# How a minibinder sits on bacterial ThiamineS

The starting design is a 93-residue minibinder that lays its first two helices against the bacterial protein ThiamineS.

Starting design: SNSGLTAEHVLRIVRNIVREARRTGDVRQLIVNVGQLVEAVDDERFAQHVALAQRLRGEERDDVLAATREGILSAARSPEELERARRRWAAAA

Target: MTPRRTVDRMPVVTFTRTLERHLAAPATRVAGATVREALDEVFRANPRLRSYVLDDQGRLRKHVVVFVDGELVADRDRLTDAVRPSSAVFVMQALSGG

A model of the two together, with the target as the first chain:
Amino acid sequence: MTPRRTVDRMPVVTFTRTLERHLAAPATRVAGATVREALDEVFRANPRLRSYVLDDQGRLRKHVVVFVDGELVADRDRLTDAVRPSSAVFVMQALSGG
Amino acid sequence: SNSGLTAEHVLRIVRNIVREARRTGDVRQLIVNVGQLVEAVDDERFAQHVALAQRLRGEERDDVLAATREGILSAARSPEELERARRRWAAAA
Repeated sequence: MTPRRTVDRMPVVTFTRTLERHLAAPATRVAGATVREALDEVFRANPRLRSYVLDDQGRLRKHVVVFVDGELVADRDRLTDAVRPSSAVFVMQALSGG
Repeated sequence: SNSGLTAEHVLRIVRNIVREARRTGDVRQLIVNVGQLVEAVDDERFAQHVALAQRLRGEERDDVLAATREGILSAARSPEELERARRRWAAAA
């Protein structure tokens, strides 16, 4: 009898449809204990997504916003915010009027 | 497939977006950002989000509900998507 099946739970990373218009970017279960690690796993599977999310320095692009379990990611530069196996990571473009 | 977002996550995100829009005065950005979010959740989670939002108090309740409604309507990219968005709102509210 296995009271917990932690292997069945992995962070889910989801992108908005605006990011999908260039690439297929389905919701993906990935390993990782930080936002950085979770995103790196997504980019390993889907390398073209990286430049839409991160700048050349590996920091979140200015108009990209990430939430972990509904909370805004604080560390936009190093992405050290913690994620748990049950976490939902949501990535969106915060559009501006111009 | 499934984003993993719960209705509580959705509510937190919408509350954050509304608070930021109040600080900056950017109502259009608010509607677009909420639209991107609510489009990513299924009908059940959307309805649960609206139910949670109805328990908020005062102006925040009104702002979150309005942002949710305008967001889901603004995210529609076709007449079919717009009709679906209207049905989702009507069923939840």

Binder helix 1 covers target Phe67 and the loop from Asp69 to Glu71. Helix 2 meets target Phe90, Met92 and Leu95, along with Thr16 and Arg17. The binder's N-terminal loop lies against the target strands bearing Thr14 and Ala88.

All structures and outcomes here come from computation, not measurement. Each design changes the binder and is compared with the parent sequence, meaning the best design so far.

## Design 1

Problem: What does p.Ile13Val + p.Gln36Phe do?

Solution: It ranks far lower, and no reliable complex is predicted. In the parent sequence, Ile13 rests on target Phe67 and Gly70, while Gln36 hydrogen-bonds to target Thr16 and the Gln93 backbone. Valine has less reach and phenylalanine cannot form those bonds, so either change may contribute.

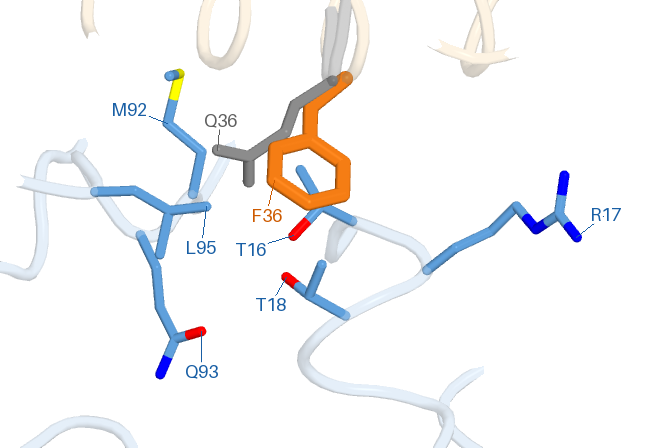
p.Gln36Phe overlaid on the parent pose near target Thr16 and Gln93, with the old side chain gray, the new one orange and target residues blue. Throughout, dashed lines are the polar contacts of just the one model drawn; the text goes by what most predictions agree on, which may be fewer bonds.

## Design 2

Problem: How does p.Ser3Leu fare in the N-terminal loop?

Solution: The design ranks far worse. Binder Ser3 touches target Thr14 and makes a backbone hydrogen bond with it, whereas leucine meets target Ala27 instead. Losing that attachment probably outweighs a new bond from binder Asn16 to the target Gly70 backbone.

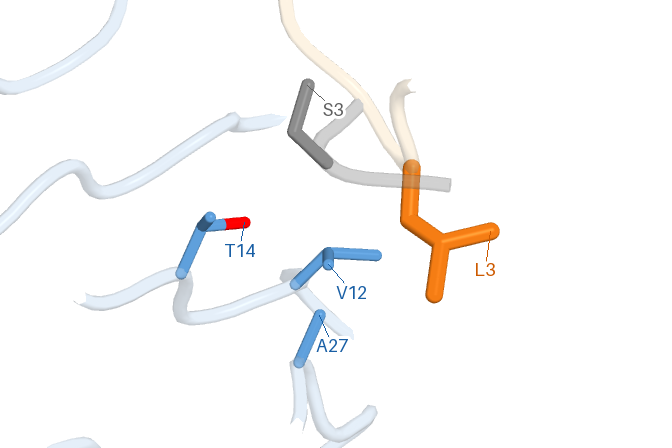
p.Ser3Leu beside target Val12, Thr14 and Ala27.

## Design 3

Problem: What follows from p.Leu37Phe in helix 2?

Solution: It is computed to be strongly unfavorable. Both side chains contact target Phe90, but binder Leu5 now loses its contact with that ring. The bulkier residue may crowd a shared surface.

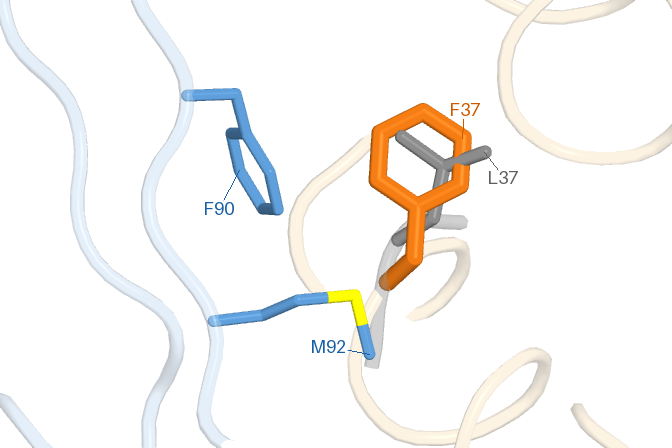
p.Leu37Phe with target Phe90 and Met92.

## Design 4

Problem: Where does p.Arg12Gln + p.Asn33Leu rank?

Solution: About level with the parent sequence, which stays. Binder Gln12 remains against target Gly70 but lacks arginine's salt bridge to Glu71 and hydrogen bond to the Asp69 backbone. Binder Leu33 covers target Met92 and Ala94, as asparagine does. Either the lost bonds matter little or gains elsewhere offset them.

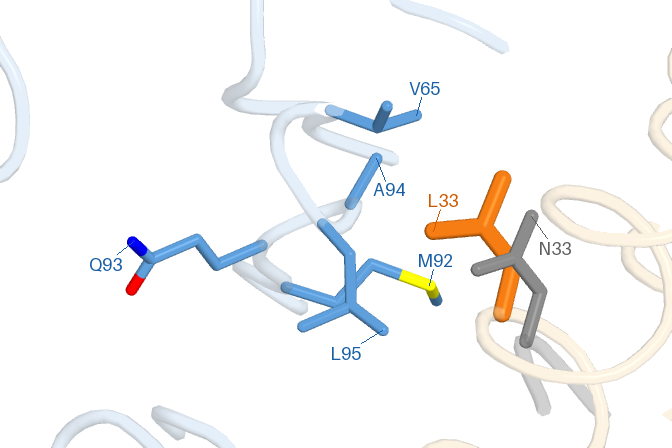
p.Asn33Leu near target Met92, Ala94 and Leu95.

## Design 5

Problem: What happens with p.Asn16His in helix 1?

Solution: The design ranks higher and becomes the parent sequence. Both residues lie against target Phe67, so the contacts alone do not explain the gain. Histidine's flat ring may suit that aromatic neighbor better than an amide does.

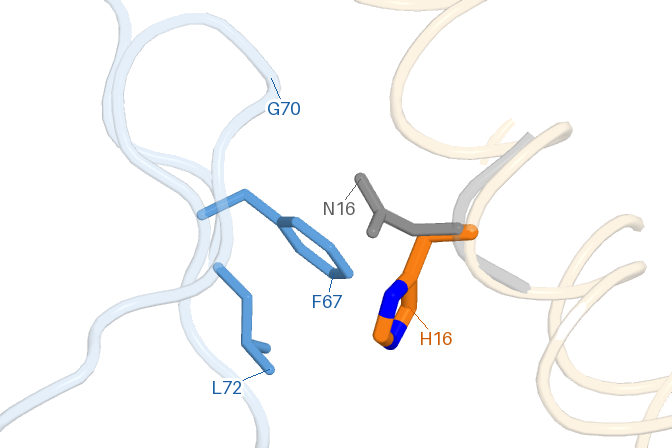
p.Asn16His beside target Phe67, Gly70 and Leu72.

## Design 6

Problem: How does helix 1 respond to p.His9Asn + p.Ile13His?

Solution: This pair ranks far worse, leaving the binder's placement uncertain. In the parent sequence, His9 touches target Asp69, and Ile13 covers target Phe67 and Gly70. A polar ring may fit poorly in isoleucine's place, though the two effects cannot be separated.

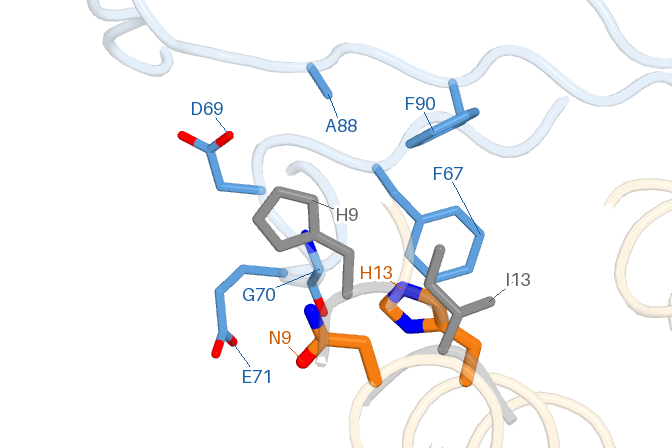
p.His9Asn + p.Ile13His near target Phe67, Asp69 and Gly70.

## Design 7

Problem: What does p.Ile13Asn do by itself?

Solution: It ranks far lower, with no dependable docking arrangement. Asparagine is close to isoleucine in size but polar. Burying its amide against target Phe67 and Gly70 would probably cost hydrogen bonds to water and return little.

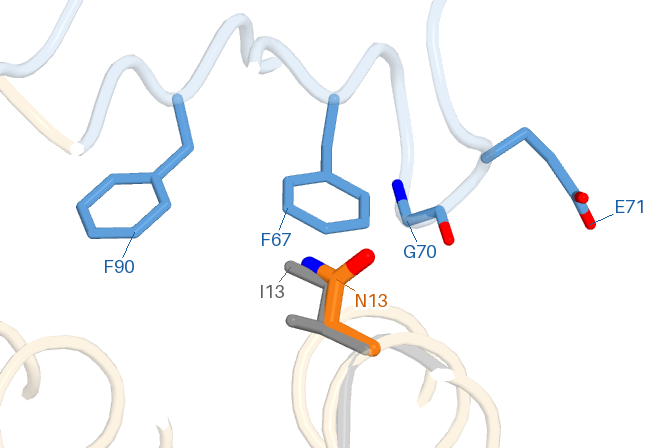
p.Ile13Asn overlaid on the parent pose by target Phe67 and Gly70.

## Design 8

Problem: How does p.Arg12Gln + p.Gln36His compare?

Solution: The pair is computed to be unfavorable. Binder position 12 again loses its bonds to target Asp69 and Glu71. Binder His36 still touches target Thr16 but gives up Met92 and the hydrogen bond to the Gln93 backbone. Since p.Arg12Gln is tolerated in design 4, suspicion falls on histidine, without proof.

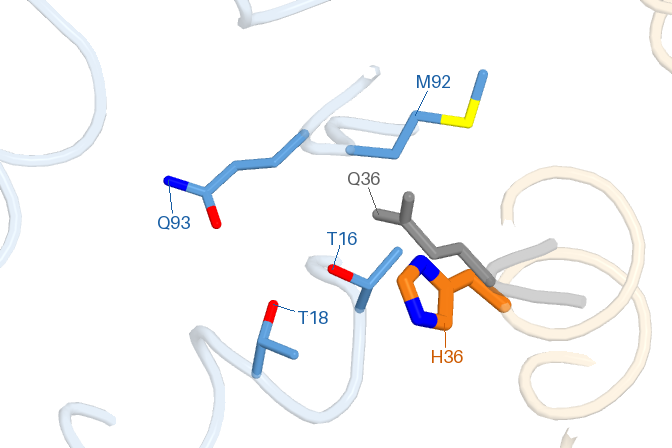
p.Gln36His among target Thr16, Met92 and Gln93.

## Design 9

Problem: What comes of p.Asn2Gln + p.Ile13Val?

Solution: It ranks worse. Binder position 2 only grazes the target in either form, and Val13 keeps isoleucine's partners, target Phe67 and Gly70. The contacts offer no clear cause, although losing a carbon at position 13 could loosen the fit.

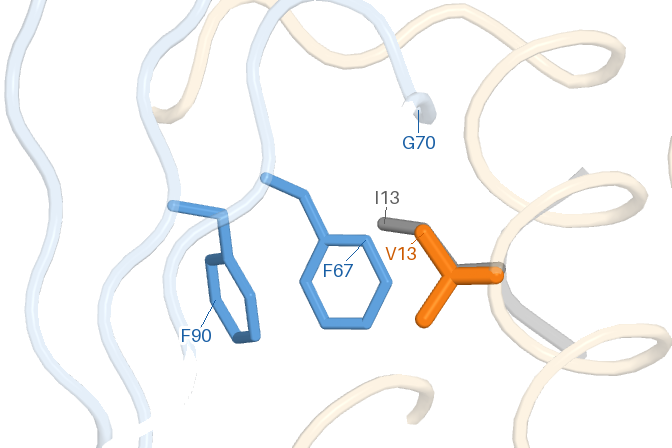
p.Ile13Val with target Phe67, Gly70 and Phe90.

## Design 10

Problem: Where does p.His9Tyr + p.Ile13Trp land?

Solution: It ranks far lower, and the model cannot place the binder with confidence. Both changes add bulk where helix 1 meets target Phe67, Asp69 and Gly70. Glycine lets a helix approach closely, so tryptophan may lack room, though tyrosine could also interfere.

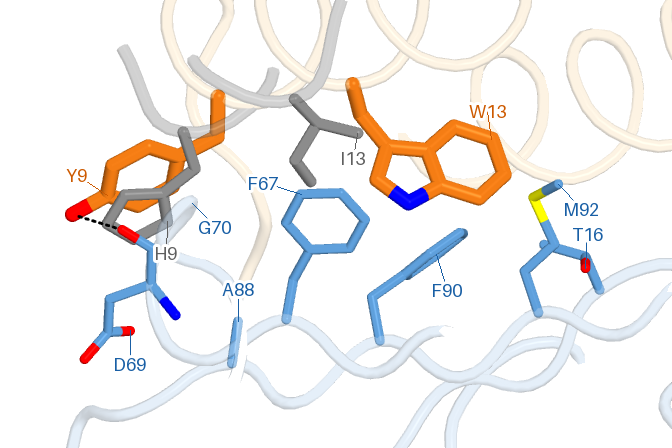
p.His9Tyr + p.Ile13Trp near target Phe67, Asp69, Gly70 and Phe90.

## Design 11

Problem: What about p.Asn2Val + p.Ile13Asn?

Solution: The combination is computed to be strongly unfavorable and yields no trustworthy complex. Binder Asn2 is peripheral, while Ile13 sits on target Phe67 and Gly70. Design 7 shows that p.Ile13Asn alone suffices for such a drop, and valine at position 2 does not rescue it.

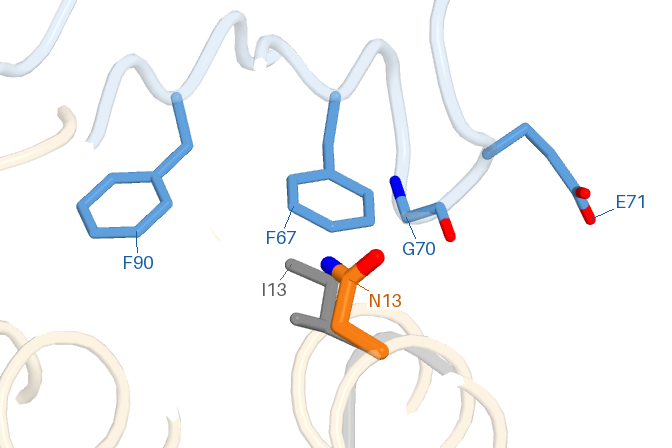
p.Ile13Asn superimposed on the parent pose near target Phe67, Gly70 and Phe90.

## Design 12

Problem: How does helix 2 respond to p.Gln29Ala + p.Ala40Val?

Solution: The design ranks better, and both changes carry forward. Binder Ala29 still touches target Leu95 but loses glutamine's hydrogen bond to its backbone. Binder Val40 keeps target Phe90 and also reaches Thr14, while binder His16 picks up target Leu72. Fuller packing by valine is a plausible cause, but neither change is tested alone.

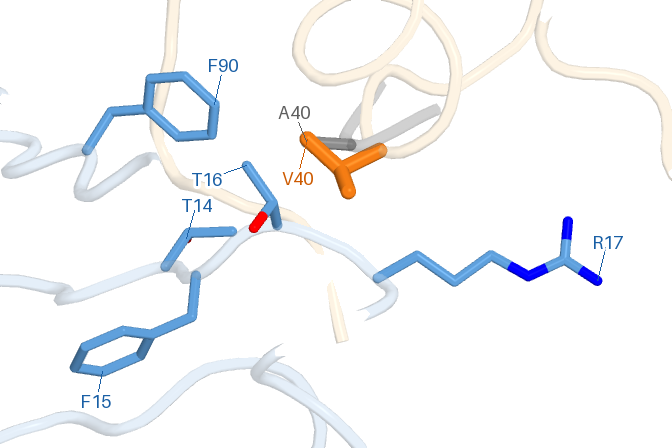
p.Ala40Val beside target Thr14, Thr16 and Phe90.

## Design 13

Problem: What is the effect of p.Asn33Phe + p.Glu81Arg?

Solution: It ranks lower. Binder Phe33 keeps target Met92 and Ala94 but loses Leu95, including a backbone hydrogen bond. In helix 5, reversing the charge at position 81 removes a salt bridge to target Arg17, and binder Glu39 and Arg77 also stop packing against that arginine. Either loss could matter.

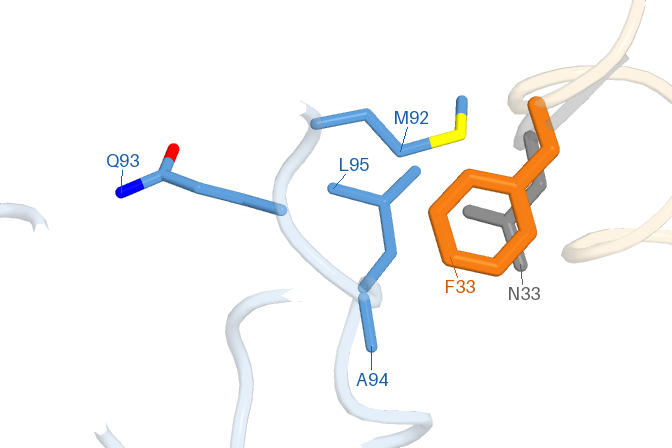
p.Asn33Phe with target Met92, Ala94 and Leu95.

## Design 14

Problem: How does p.Leu5Tyr + p.Glu39Gln fare?

Solution: This pair ranks worse. Binder Tyr5 holds target Phe90 but loses Ala88, and binder Ser3 lets go of target Thr14. In helix 2, Gln39 touches target Arg17 without glutamate's salt bridge, and Val40 leaves target Phe90. A displaced loop, a missing charge or both may outweigh the contacts gained elsewhere.

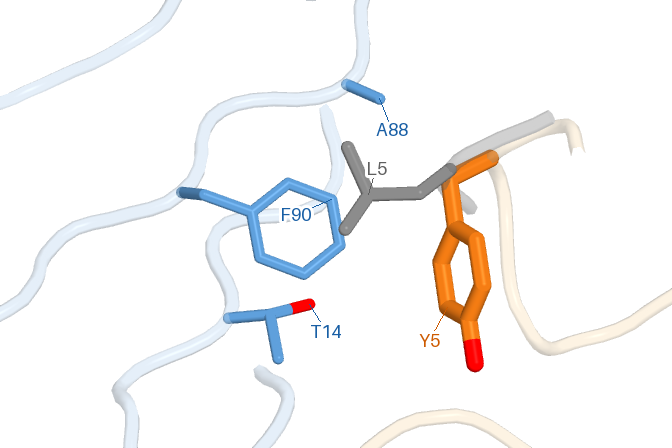
p.Leu5Tyr near target Thr14, Ala88 and Phe90.

## Design 15

Problem: What follows from p.Ile17Phe + p.Val38Leu?

Solution: The pair is computed to be favorable and joins the parent sequence. In helix 1, binder Ile17 only brushes target Met92, whereas Phe17 lies against both Phe67 and Met92. Binder position 38 has no lasting target contact in either form. Aromatic rings pack well with other rings and with methionine, so Phe17 is the likelier contributor, though Leu38 could act within the binder.

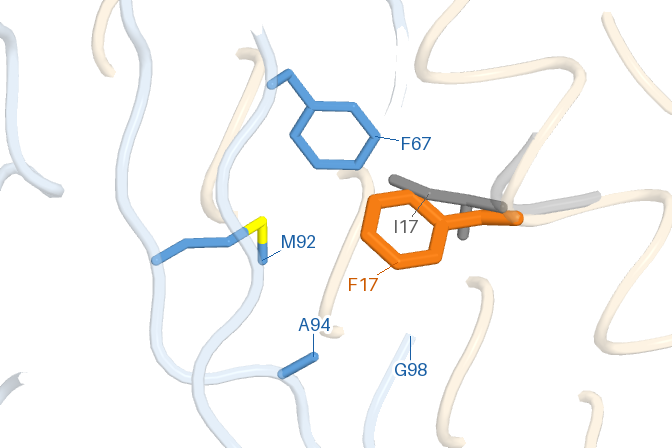
p.Ile17Phe among target Phe67, Met92 and Ala94.

## Design 16

Problem: Where does p.Arg28Pro + p.Leu37Glu rank?

Solution: Lower than the parent sequence. Binder position 28 loses a glancing contact with target Leu95, and Glu37 stays against target Phe90. A carboxylate is probably a poor partner for that nonpolar ring, and proline may also disturb helix 2.

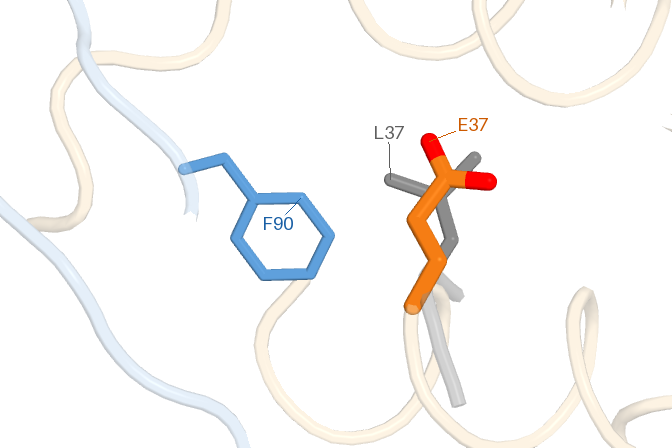
p.Leu37Glu beside target Phe90.

## Design 17

Problem: What does p.Gly4Glu do in the N-terminal loop?

Solution: The ranking is essentially unchanged, and the parent sequence stays. Glycine scarcely reaches target Ala88, while glutamate contacts target Val12 and forms a salt bridge with target Arg29. Water may compete for these charges at the interface's edge, leaving little net benefit.

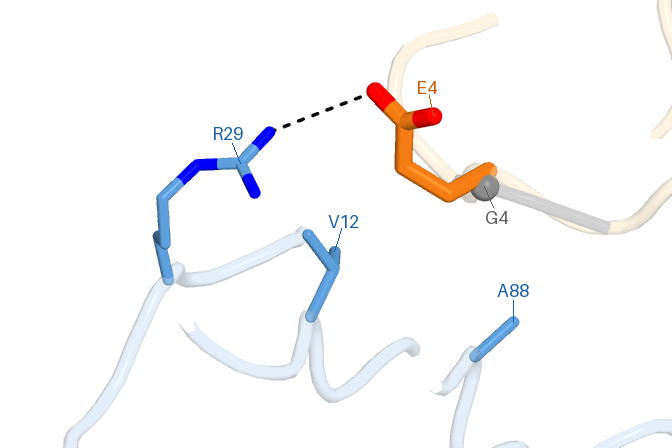
p.Gly4Glu with target Val12, Arg29 and Ala88.

## Design 18

Problem: How does p.Ala29Asn + p.Val40Ser compare?

Solution: It ranks worse. Binder position 29 keeps target Leu95, but Ser40 loses target Thr14 and Thr16, retaining only Phe90. Binder Leu5 also leaves target Ala88. Together with design 12, this suggests that position 40 benefits from valine's nonpolar bulk.

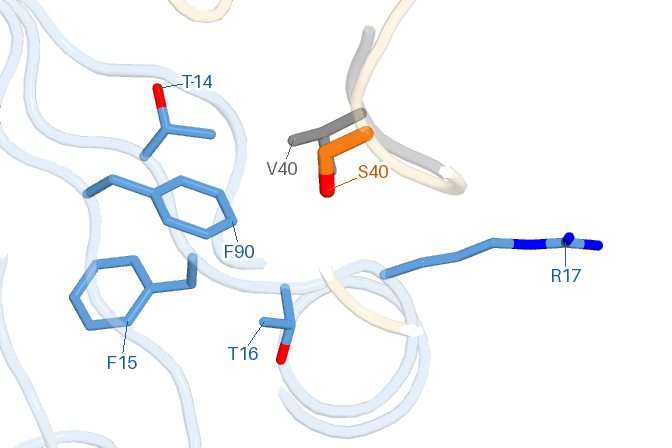
p.Val40Ser near target Thr14, Thr16 and Phe90.

## The best design and what the target wants

Design 15 is the overall best. It carries p.Asn16His + p.Ile17Phe + p.Gln29Ala + p.Val38Leu + p.Ala40Val, ranks far higher than the start and has a confidently predicted interface.

Its sequence: SNSGLTAEHVLRIVRHFVREARRTGDVRALIVNVGQLLEVVDDERFAQHVALAQRLRGEERDDVLAATREGILSAARSPEELERARRRWAAAA

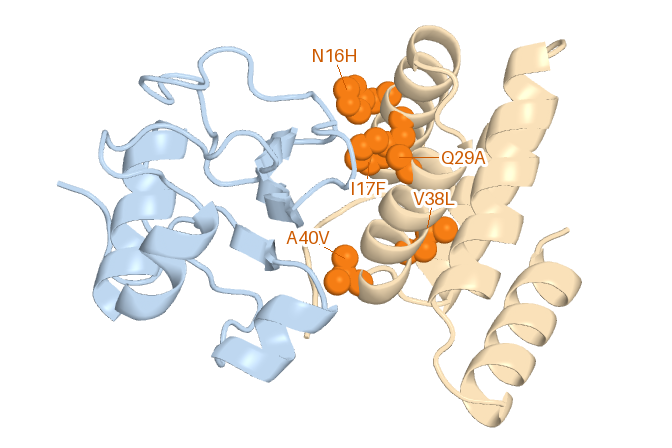
The whole final complex, with the target pale blue, the binder pale orange and side chains that differ from the start as orange spheres.

The predictions favor closely fitted, largely nonpolar cover over target Phe67, Phe90 and Met92. On binder helix 1, that means isoleucine at 13 and rings at 16 and 17, here histidine and phenylalanine. Every design replacing Ile13 ranks lower, although only asparagine is tested alone. Around target Phe90, the preferred binder residues are aliphatic: Leu5, Leu37 and Val40.

Around this center, the predictions favor keeping binder Ser3 on target Thr14 and binder Gln36 bonded to the target Gln93 backbone. Acidic binder residues at 39 and 81, near target Arg17, also appear useful, though the evidence for them and for Gln36 comes from paired changes. Salt bridges bring no automatic gain: designs that remove one at binder position 12 or add one at position 4 can rank level.

The changes to avoid, by these predictions, are polarity or a different size at binder position 13, an aromatic ring or negative charge at 37, a small side chain at 40, and extra bulk at 3 or 5 that may lift the loop off target Thr14.